# Reading a nanobody interface one side chain at a time

The target was a sensory transduction regulator from Megamonas hypermegale, possibly a single domain of it: MNNKAAKFQEYLTANNITGFNHEEFSDEFHTVMFRSRIMIKGQEIPMAIILDDSIYRMIRIQLVSSVENTTEVVSYLNKLNAKYKSYKFYLTEQNNLILDSCIMGKDEDESEVIIAVLNNIIKQMQDEYSDLMHVVWSK

The starting binder was a 117-residue nanobody: QLQLVESGGGLVQAGGSLRLSCTASGSPYRMGWFRQGPGKEREFVAVIIVSDGTTYYVDSVKGRFTISRDNAKNTLYLQMNSLKSEDTAVYYCAAVLSDGEWFYNYWGKGTRVTVSS

A model of the two together, with the target as the first chain:
């Protein structure tokens, strides 16, 4: 387990946070994915915290799988991306709607910052989710 | 859409072995096994990268379980040896369709494994 991931695991244990499980990759940057779910407007939403040997920490949230209304959704996501500074919304090649937040830093123990950013995203999405879903499910 | 069908679950005594299979309707980038024990959340067990055969296992199953794939048959296997009562769970096959995706969006219906003492 890379040093950033080891520090994050220590943080989860020290704070009795039990909702995460992790997957390690045999890749160049020794990536570790901490997987969990968050609650937005009564919906359980899959999310991951992705830690590797780089200076980046990634929070990744899959808001919707397999979006069909892609043209209208992409136009709406462009508006959201213009509104918010530290998050980006996009559709993957498989039309999964992703919210990414990247935290850059040199300190190996940034667990409190990661959790604070995640909590802010959850709070913000309480305000945005209903309107976003209206666009996703519209014809 | 990728379809996944598990088989091979059953009742087995502690210390025994069982092999699970998962037939896929295509060739995804990454395939894995998850399990959900009674009253527990679903947890990661093992994964294989289809293109190069790279694997990863949760610590509790290392040395006992082996994930493998028959590329010609699009079939994923989980060989489970030295089974323990805590391995009792519904086992799910899951897949990530393409490189660049991080979430398992394709799931089988599951196959039940019961390990008796």
């Amino acid at each position: 387990m890379n040093n950033k991931a080891a520090k994050f695991q220590e943080y989860l244990t020290a704070n009795n946070i039990t909702g995460f499980n992790h997957e390690e990759f045999s890749d160049e940057f020794h990536t570790v994915m901490f997987r969990s779910r968050i609650m937005i407007k009564g919906q359980e939403i899959p999310m991951a915290i992705i830690l590797d040997d780089s200076i980046y920490r990634m929070i990744r949230i899959q808001l919707v799988s397999s979006v069909e209304n892609t043209t209208e959704v992409v136009s709406y996501l462009n508006k959201l991306n213009a509104k918010y500074k530290s998050y980006k919304f996009y559709l993957t090649e498989q039309n999964n709607l992703i919210l990414d937040s990247c935290i850059m830093g040199k300190d190996e123990d940034e667990s409190e910052v990661i959790i604070a950013v995640l909590n802010n995203i959850i709070k913000q999405m309480q305000d945005e989710y209903s309107d976003l879903m209206h666009v996703v499910w519209s014809k | 859409q990728l379809q996944l069908v598990e088989s091979g679950g059953g009742l087995v005594q502690a210390g025994g072995s069982l092999r699970l299979s998962c037939t896929a309707s295509g060739s995804p980038y990454r395939m894995g096994w998850f399990r959900q024990g009674p009253g527990k959340e679903r947890e990661f067990v093992a994964v294989i990268i289809v293109s190069d055969g790279t694997t990863y296992y949760v610590d509790s199953v290392k040395g006992r379980f082996t994930i493998s794939r028959d590329n010609a048959k699009n079939t994923l296997y989980l060989q489970m040896n030295s089974l323990k009562s805590e391995d009792t769970a519904v086992y799910y096959c899951a897949a990530v369709l393409s490189d660049g995706e991080w979430f398992y969006n394709y799931w089988g219906k599951g196959t039940r494994v019961t390990v008796s003492s």

The site lay mostly on the target's strands. It included a largely hydrophobic patch around Met33, Pro46, Ala48 and Ile50, an acidic stretch at Glu23 and Glu24 followed by Phe25, and a polar corner from Thr92 to Asn96. The nanobody met it with its CDR3 loop and with residues in and around its other loops and framework. Numbering runs sequentially along each chain and follows no antibody scheme.

All structures here were computed rather than measured, so read every effect on binding as a prediction. Each variant was compared with the incumbent, the best design up to that point.

## CDR3, the polar corner and the hydrophobic patch

The first variant put threonine in place of the binder's Glu101, which hydrogen-bonded to target Thr92 and Asn96 and rested against Thr92 and Gln94. It was a far poorer predicted binder. No reliable pose emerged, but threonine was probably too short to reach the same partners, and it lacked the carboxylate.

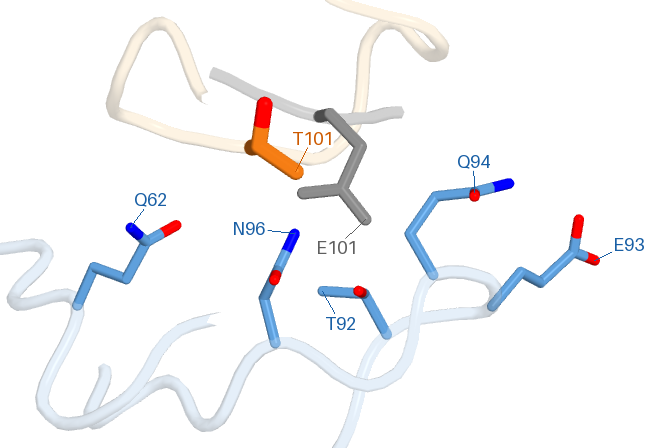
Threonine (orange) in place of Glu101 (gray), overlaid on the earlier pose, with target Thr92, Gln94 and Asn96 in blue. The close-ups each come from a single predicted structure, whose polar contacts are dashed; the discussion ignores those that don't recur across predictions.

Next came tyrosine in place of Phe103, whose ring lay against target Pro46, Met47, Ala48, Arg60, Ile61, Gln62 and Ile98. Predicted affinity decreased sharply, and the nanobody could not be placed with confidence. Tyrosine adds only a hydroxyl, which suggests that this pocket had no room or no polar partner for one.

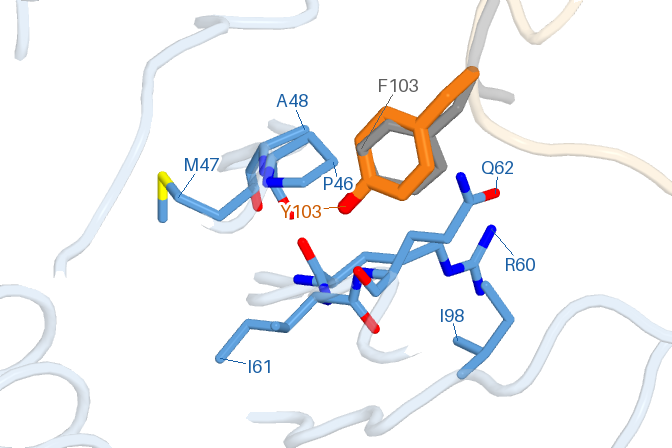
Tyrosine in place of Phe103, overlaid on the earlier pose among target Pro46, Ala48, Arg60 and Ile98.

Aspartate in place of Glu101 shortened the side chain that bonded to target Thr92 and Asn96. This variant was inferior by the score, though the loss was milder than with threonine. Its pose was uncertain. Keeping the carboxylate may have helped, while losing one methylene group left it short of a good hydrogen-bonding position.

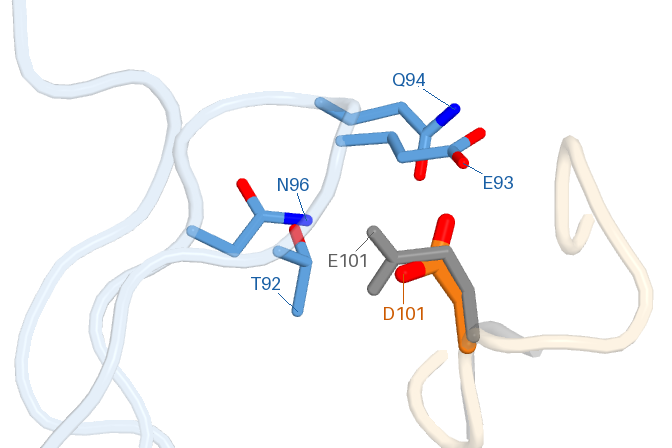
Aspartate in place of Glu101, beside target Thr92, Glu93, Gln94 and Asn96.

Threonine in place of Phe103 set a small, branched residue where the ring had met target Pro46, Ala48 and their neighbours. The edit was predicted to impair binding severely. The model settled on no clear arrangement, plausibly because threonine left most of the pocket empty.

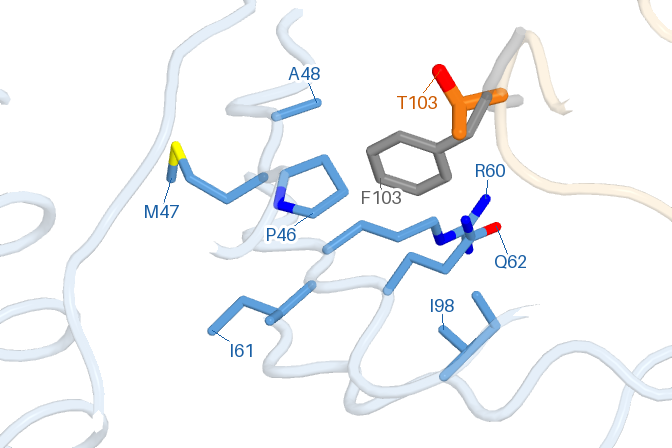
Threonine in place of Phe103, superimposed on the earlier pose near target Pro46, Ala48 and Ile98.

With tyrosine in place of Glu101, an aromatic ring replaced the acid that linked to target Thr92 and Asn96. By the model, this nanobody was much less likely to bind. It had no dependable pose to inspect. Length alone was apparently insufficient, since a bulky, neutral phenol cannot reproduce the geometry of a flexible carboxylate.

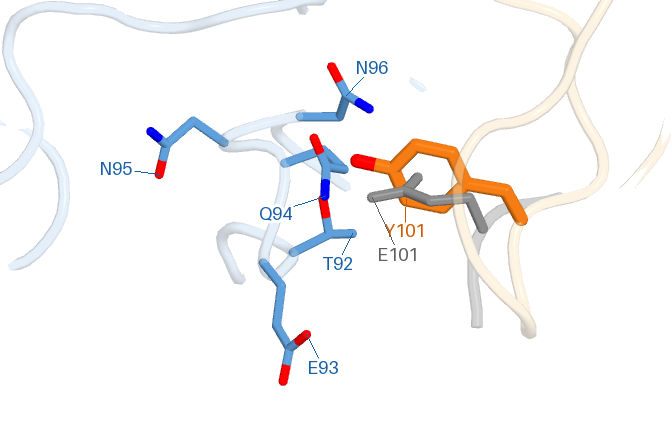
Tyrosine in place of Glu101, laid onto the earlier pose beside target Thr92 through Asn96.

Nearby in the loop, a variant carried lysine in place of Ser98, which only grazed target Gln94. Predicted affinity fell steeply, and no trustworthy complex emerged. So faint a contact does not explain the loss. Serine may have supported the loop's shape, or the long, charged lysine may have been hard to accommodate.

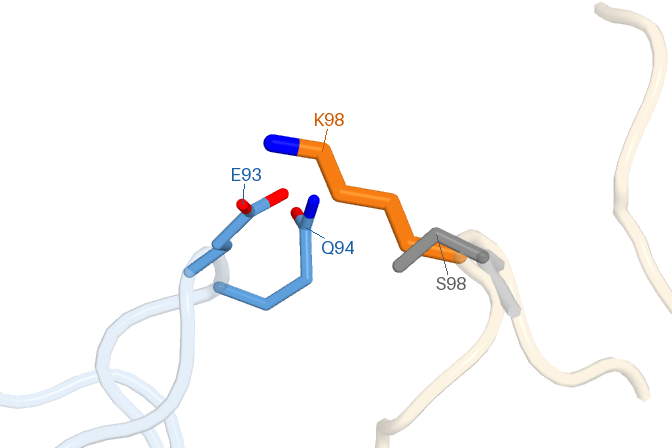
Lysine in place of Ser98, overlaid on the earlier pose near target Glu93 and Gln94.

Leucine in place of Phe103 kept a hydrophobic residue in the pocket lined by target Pro46, Ala48 and Ile98. It proved a much poorer predicted binder, with its placement unresolved. Hydrophobicity by itself seemed inadequate here, as leucine is smaller than phenylalanine and lacks its broad, flat face.

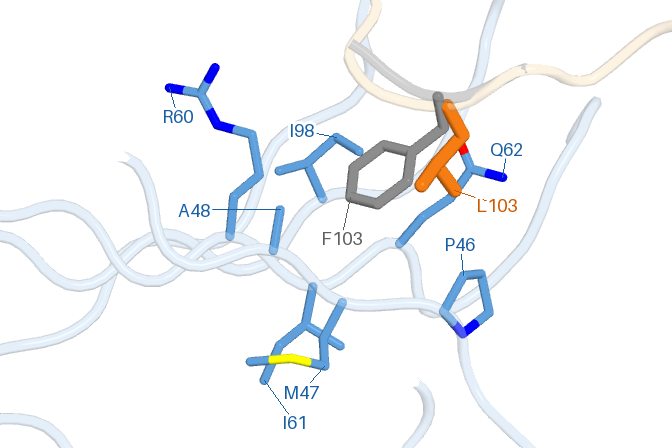
Leucine in place of Phe103, set on the earlier pose among target Pro46, Ala48, Arg60 and Ile98.

## Around the target's acidic stretch

In CDR2, serine went in place of Thr54, which lightly brushed target Ser26. Predicted affinity increased greatly, and this variant became the incumbent, so Ser54 was carried forward. Serine made the same marginal contact, but the binder's Tyr56 now also leaned on target His22. Removing a methyl group may have let this part of the nanobody settle closer, although the contacts explain so large a gain only in part.

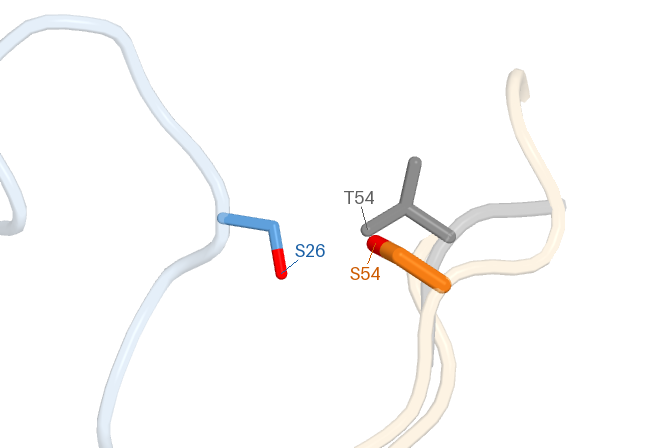
Serine in place of Thr54, next to target Ser26.

Proline was then tried in place of the binder's Arg30, which formed a salt bridge with target Glu23 and lay against Phe25. The result was far inferior by the score and gave no convincing pose. Loss of the charge pair was a likely cause, and proline may also have strained the backbone.

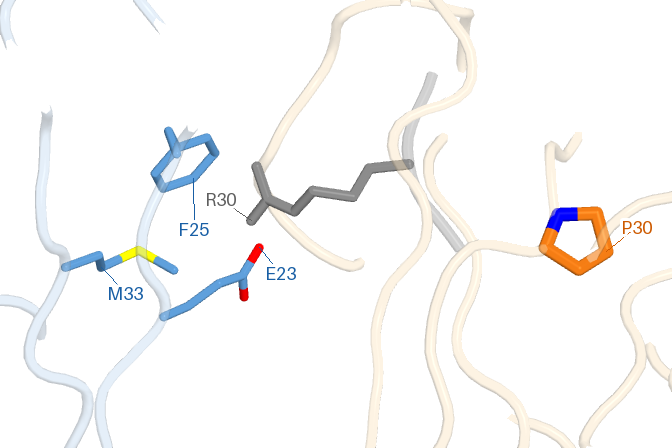
Proline in place of Arg30, overlaid on the earlier pose with target Glu23, Phe25 and Met33.

## The CDR3 and CDR2 contacts

Serine in place of Glu101 offered a small hydroxyl where the acid had bonded to target Thr92 and Asn96. Binding was predicted to suffer badly, and the model could not position the nanobody reliably. Serine can form hydrogen bonds, but presumably not across the distance that glutamate spanned.

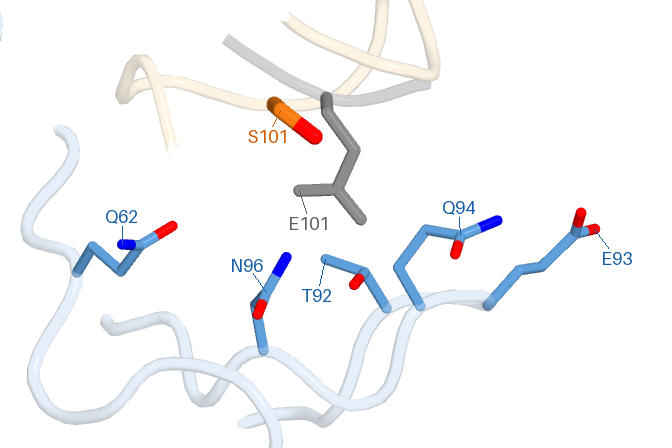
Serine in place of Glu101, laid onto the earlier pose near target Thr92, Gln94 and Asn96.

Threonine in place of Glu101 was tested again, now alongside Ser54, removing the same links to target Thr92 and Asn96. This variant was far less likely to bind, by the model, and its pose remained undefined. The CDR2 edit evidently had not made the glutamate dispensable.

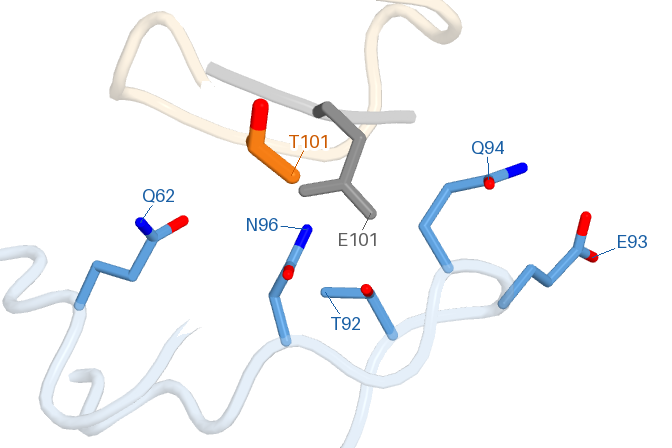
Threonine in place of Glu101, superimposed on the earlier pose beside target Gln62, Thr92, Gln94 and Asn96.

Another variant had leucine in place of Tyr56. In the incumbent, that tyrosine lay along target His22, Glu23 and Glu24 and hydrogen-bonded to His22 and Glu24. Predicted affinity decreased by a wide margin, with no credible pose. Leucine gave up both the ring and the hydroxyl, so this variant alone could not show which mattered.

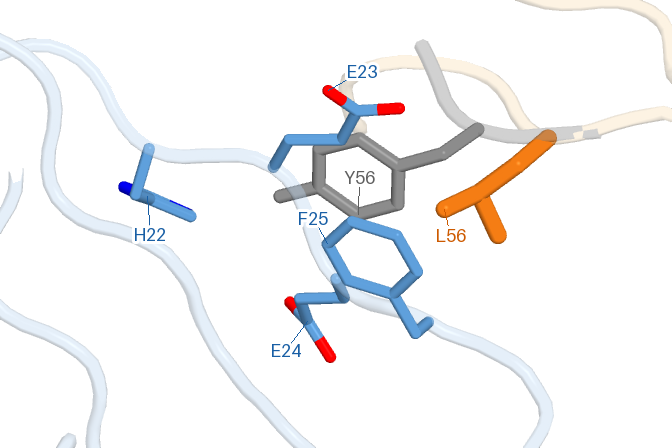
Leucine in place of Tyr56, alongside target His22, Glu23, Glu24 and Phe25.

Glutamine in place of Phe103 brought an amide to the ring's seat among target Pro46, Ala48 and Ile98. The edit was predicted to impair binding greatly, and the complex was left uncertain. Burying a flexible polar group there was probably costly. Together with tyrosine, threonine and leucine, it pointed to a pocket suited to a plain aromatic ring.

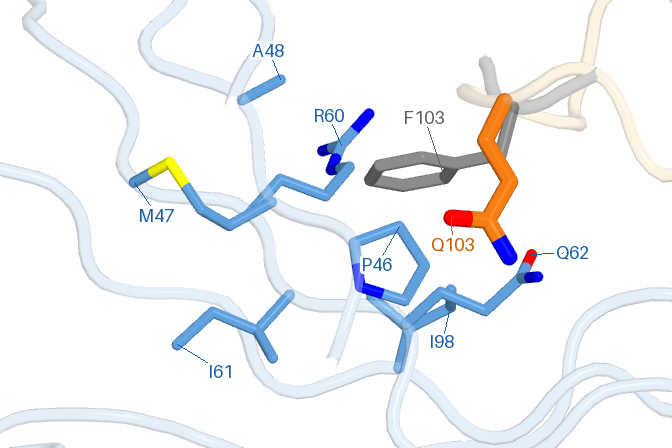
Glutamine in place of Phe103, overlaid on the earlier pose with target Pro46, Ala48, Gln62 and Ile98.

Phenylalanine in place of Tyr56 removed just the hydroxyl from the residue that bonded to target His22 and Glu24. This was a better predicted binder, and Phe56 joined Ser54 in the incumbent. The hydrogen bonds disappeared, but the ring still covered target His22, Glu23 and Glu24, and the binder's Ile49 gained contact with target Phe25. Set beside the leucine result, this suggested that the ring did the useful work. Hydrogen bonds at a surface often earn little, because water can satisfy the same groups.

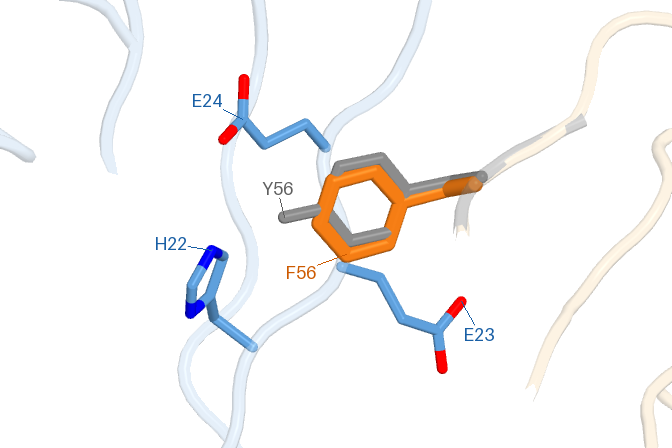
Phenylalanine in place of Tyr56, beside target His22, Glu23 and Glu24.

## Around target Phe25

In the framework, methionine went in place of the binder's Val47, which touched target Glu23. The edit was predicted to improve binding and was kept with Ser54 and Phe56 in the new incumbent. Methionine held the Glu23 contact and also reached target Phe25, probably filling space that valine had left open. The binder's Arg30 now sat close to target Arg35, a pairing of like charges that apparently cost too little to cancel the gain.

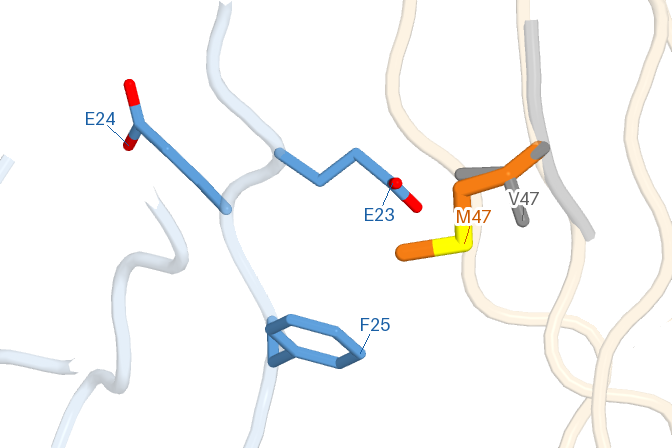
Methionine in place of the binder's Val47, with target Glu23, Glu24 and Phe25.

Serine in place of Trp102 replaced the CDR3 side chain that spread across target Phe25, Thr31, Met33, Ile50 and Arg60. The variant was far inferior by the score. No well-defined pose was found, most likely because serine could cover almost none of the surface that the indole had buried.

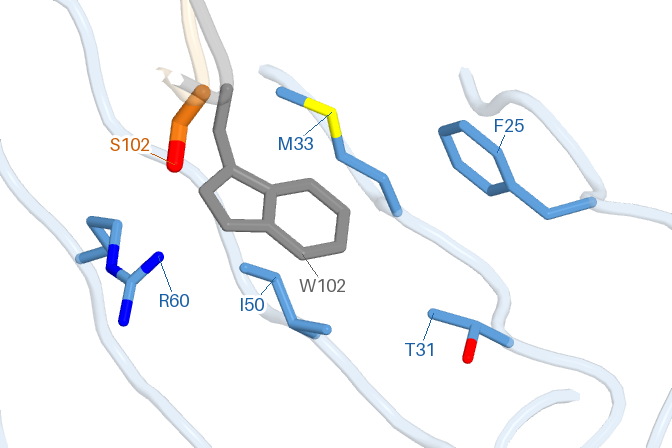
Serine in place of Trp102, laid onto the earlier pose among target Phe25, Thr31, Met33, Ile50 and Arg60.

Valine in place of Arg30 exchanged the partner of target Glu23 and Phe25 for a short, neutral residue. Predicted affinity dropped heavily, and the binding mode was unclear. Valine lacks proline's backbone restriction, so the two results together pointed to a need for arginine's charge and reach, even with target Arg35 nearby.

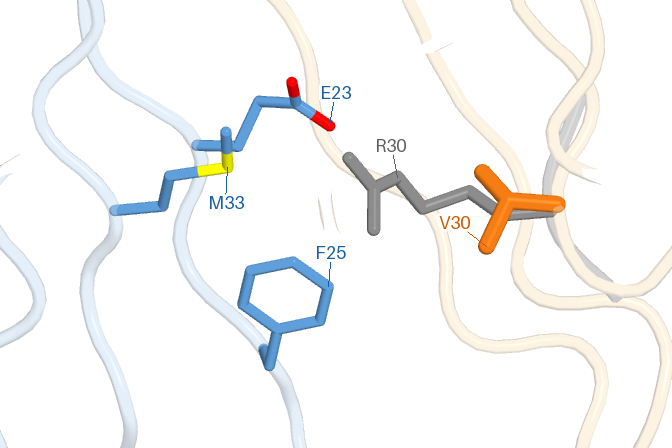
Valine in place of Arg30, overlaid on the earlier pose near target Glu23, Phe25 and Met33.

Proline in place of Trp102 put a compact ring where the indole had contacted target Phe25, Thr31, Met33, Ile50 and Arg60. It made a much poorer predicted binder. The nanobody adopted a different pose, with proline against target Ile50 and Met58. Like serine, proline was probably too small to span the patch, and it may also have bent the loop.

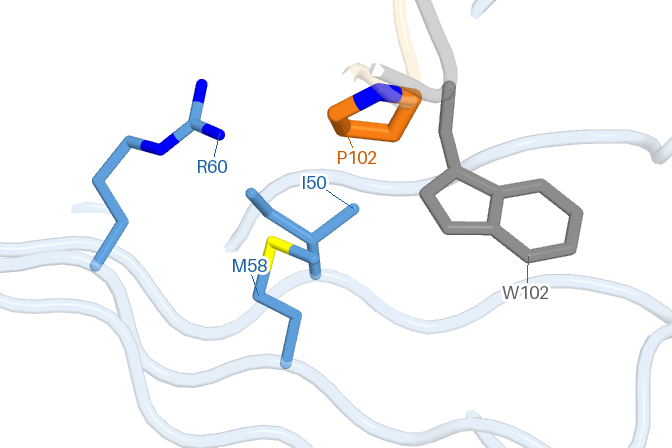
Proline in place of Trp102, with the earlier binder laid onto the new pose beside target Ile50, Met58 and Arg60.

## What this target wants from a binder

The best design overall combined Met47, Ser54 and Phe56. It was a far better predicted binder than the start, and its interface was modelled with confidence.

Its sequence was: QLQLVESGGGLVQAGGSLRLSCTASGSPYRMGWFRQGPGKEREFVAMIIVSDGSTFYVDSVKGRFTISRDNAKNTLYLQMNSLKSEDTAVYYCAAVLSDGEWFYNYWGKGTRVTVSS

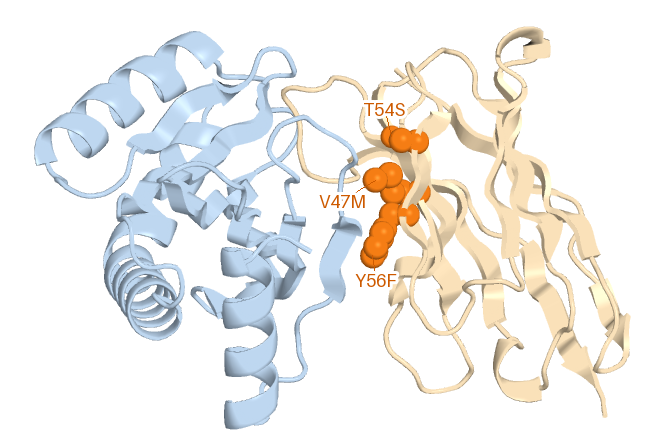
The whole final complex, with the target in pale blue, the binder in pale orange and the side chains that differ from the start as orange spheres.

The predictions favored a CDR3 built around Glu101, Trp102 and Phe103. Glutamate supplied a carboxylate long enough to reach target Thr92 and Asn96, tryptophan a broad surface over target Phe25, Met33 and Ile50, and phenylalanine an unsubstituted ring for the pocket at target Pro46 and Ala48. Outside that loop, they favored keeping the binder's Arg30 paired with target Glu23.

The predicted gains came around the target's His22 to Ser26 stretch. There the model preferred a binder with a longer hydrophobic side chain at 47, a small serine at 54 and an aromatic ring without a hydroxyl at 56.

By the same predictions, the binder edits to avoid were shortening or neutralizing Glu101, shrinking Trp102, making Phe103 smaller or more polar, trading Arg30 for a short neutral residue, removing the ring at 56 and putting lysine at 98.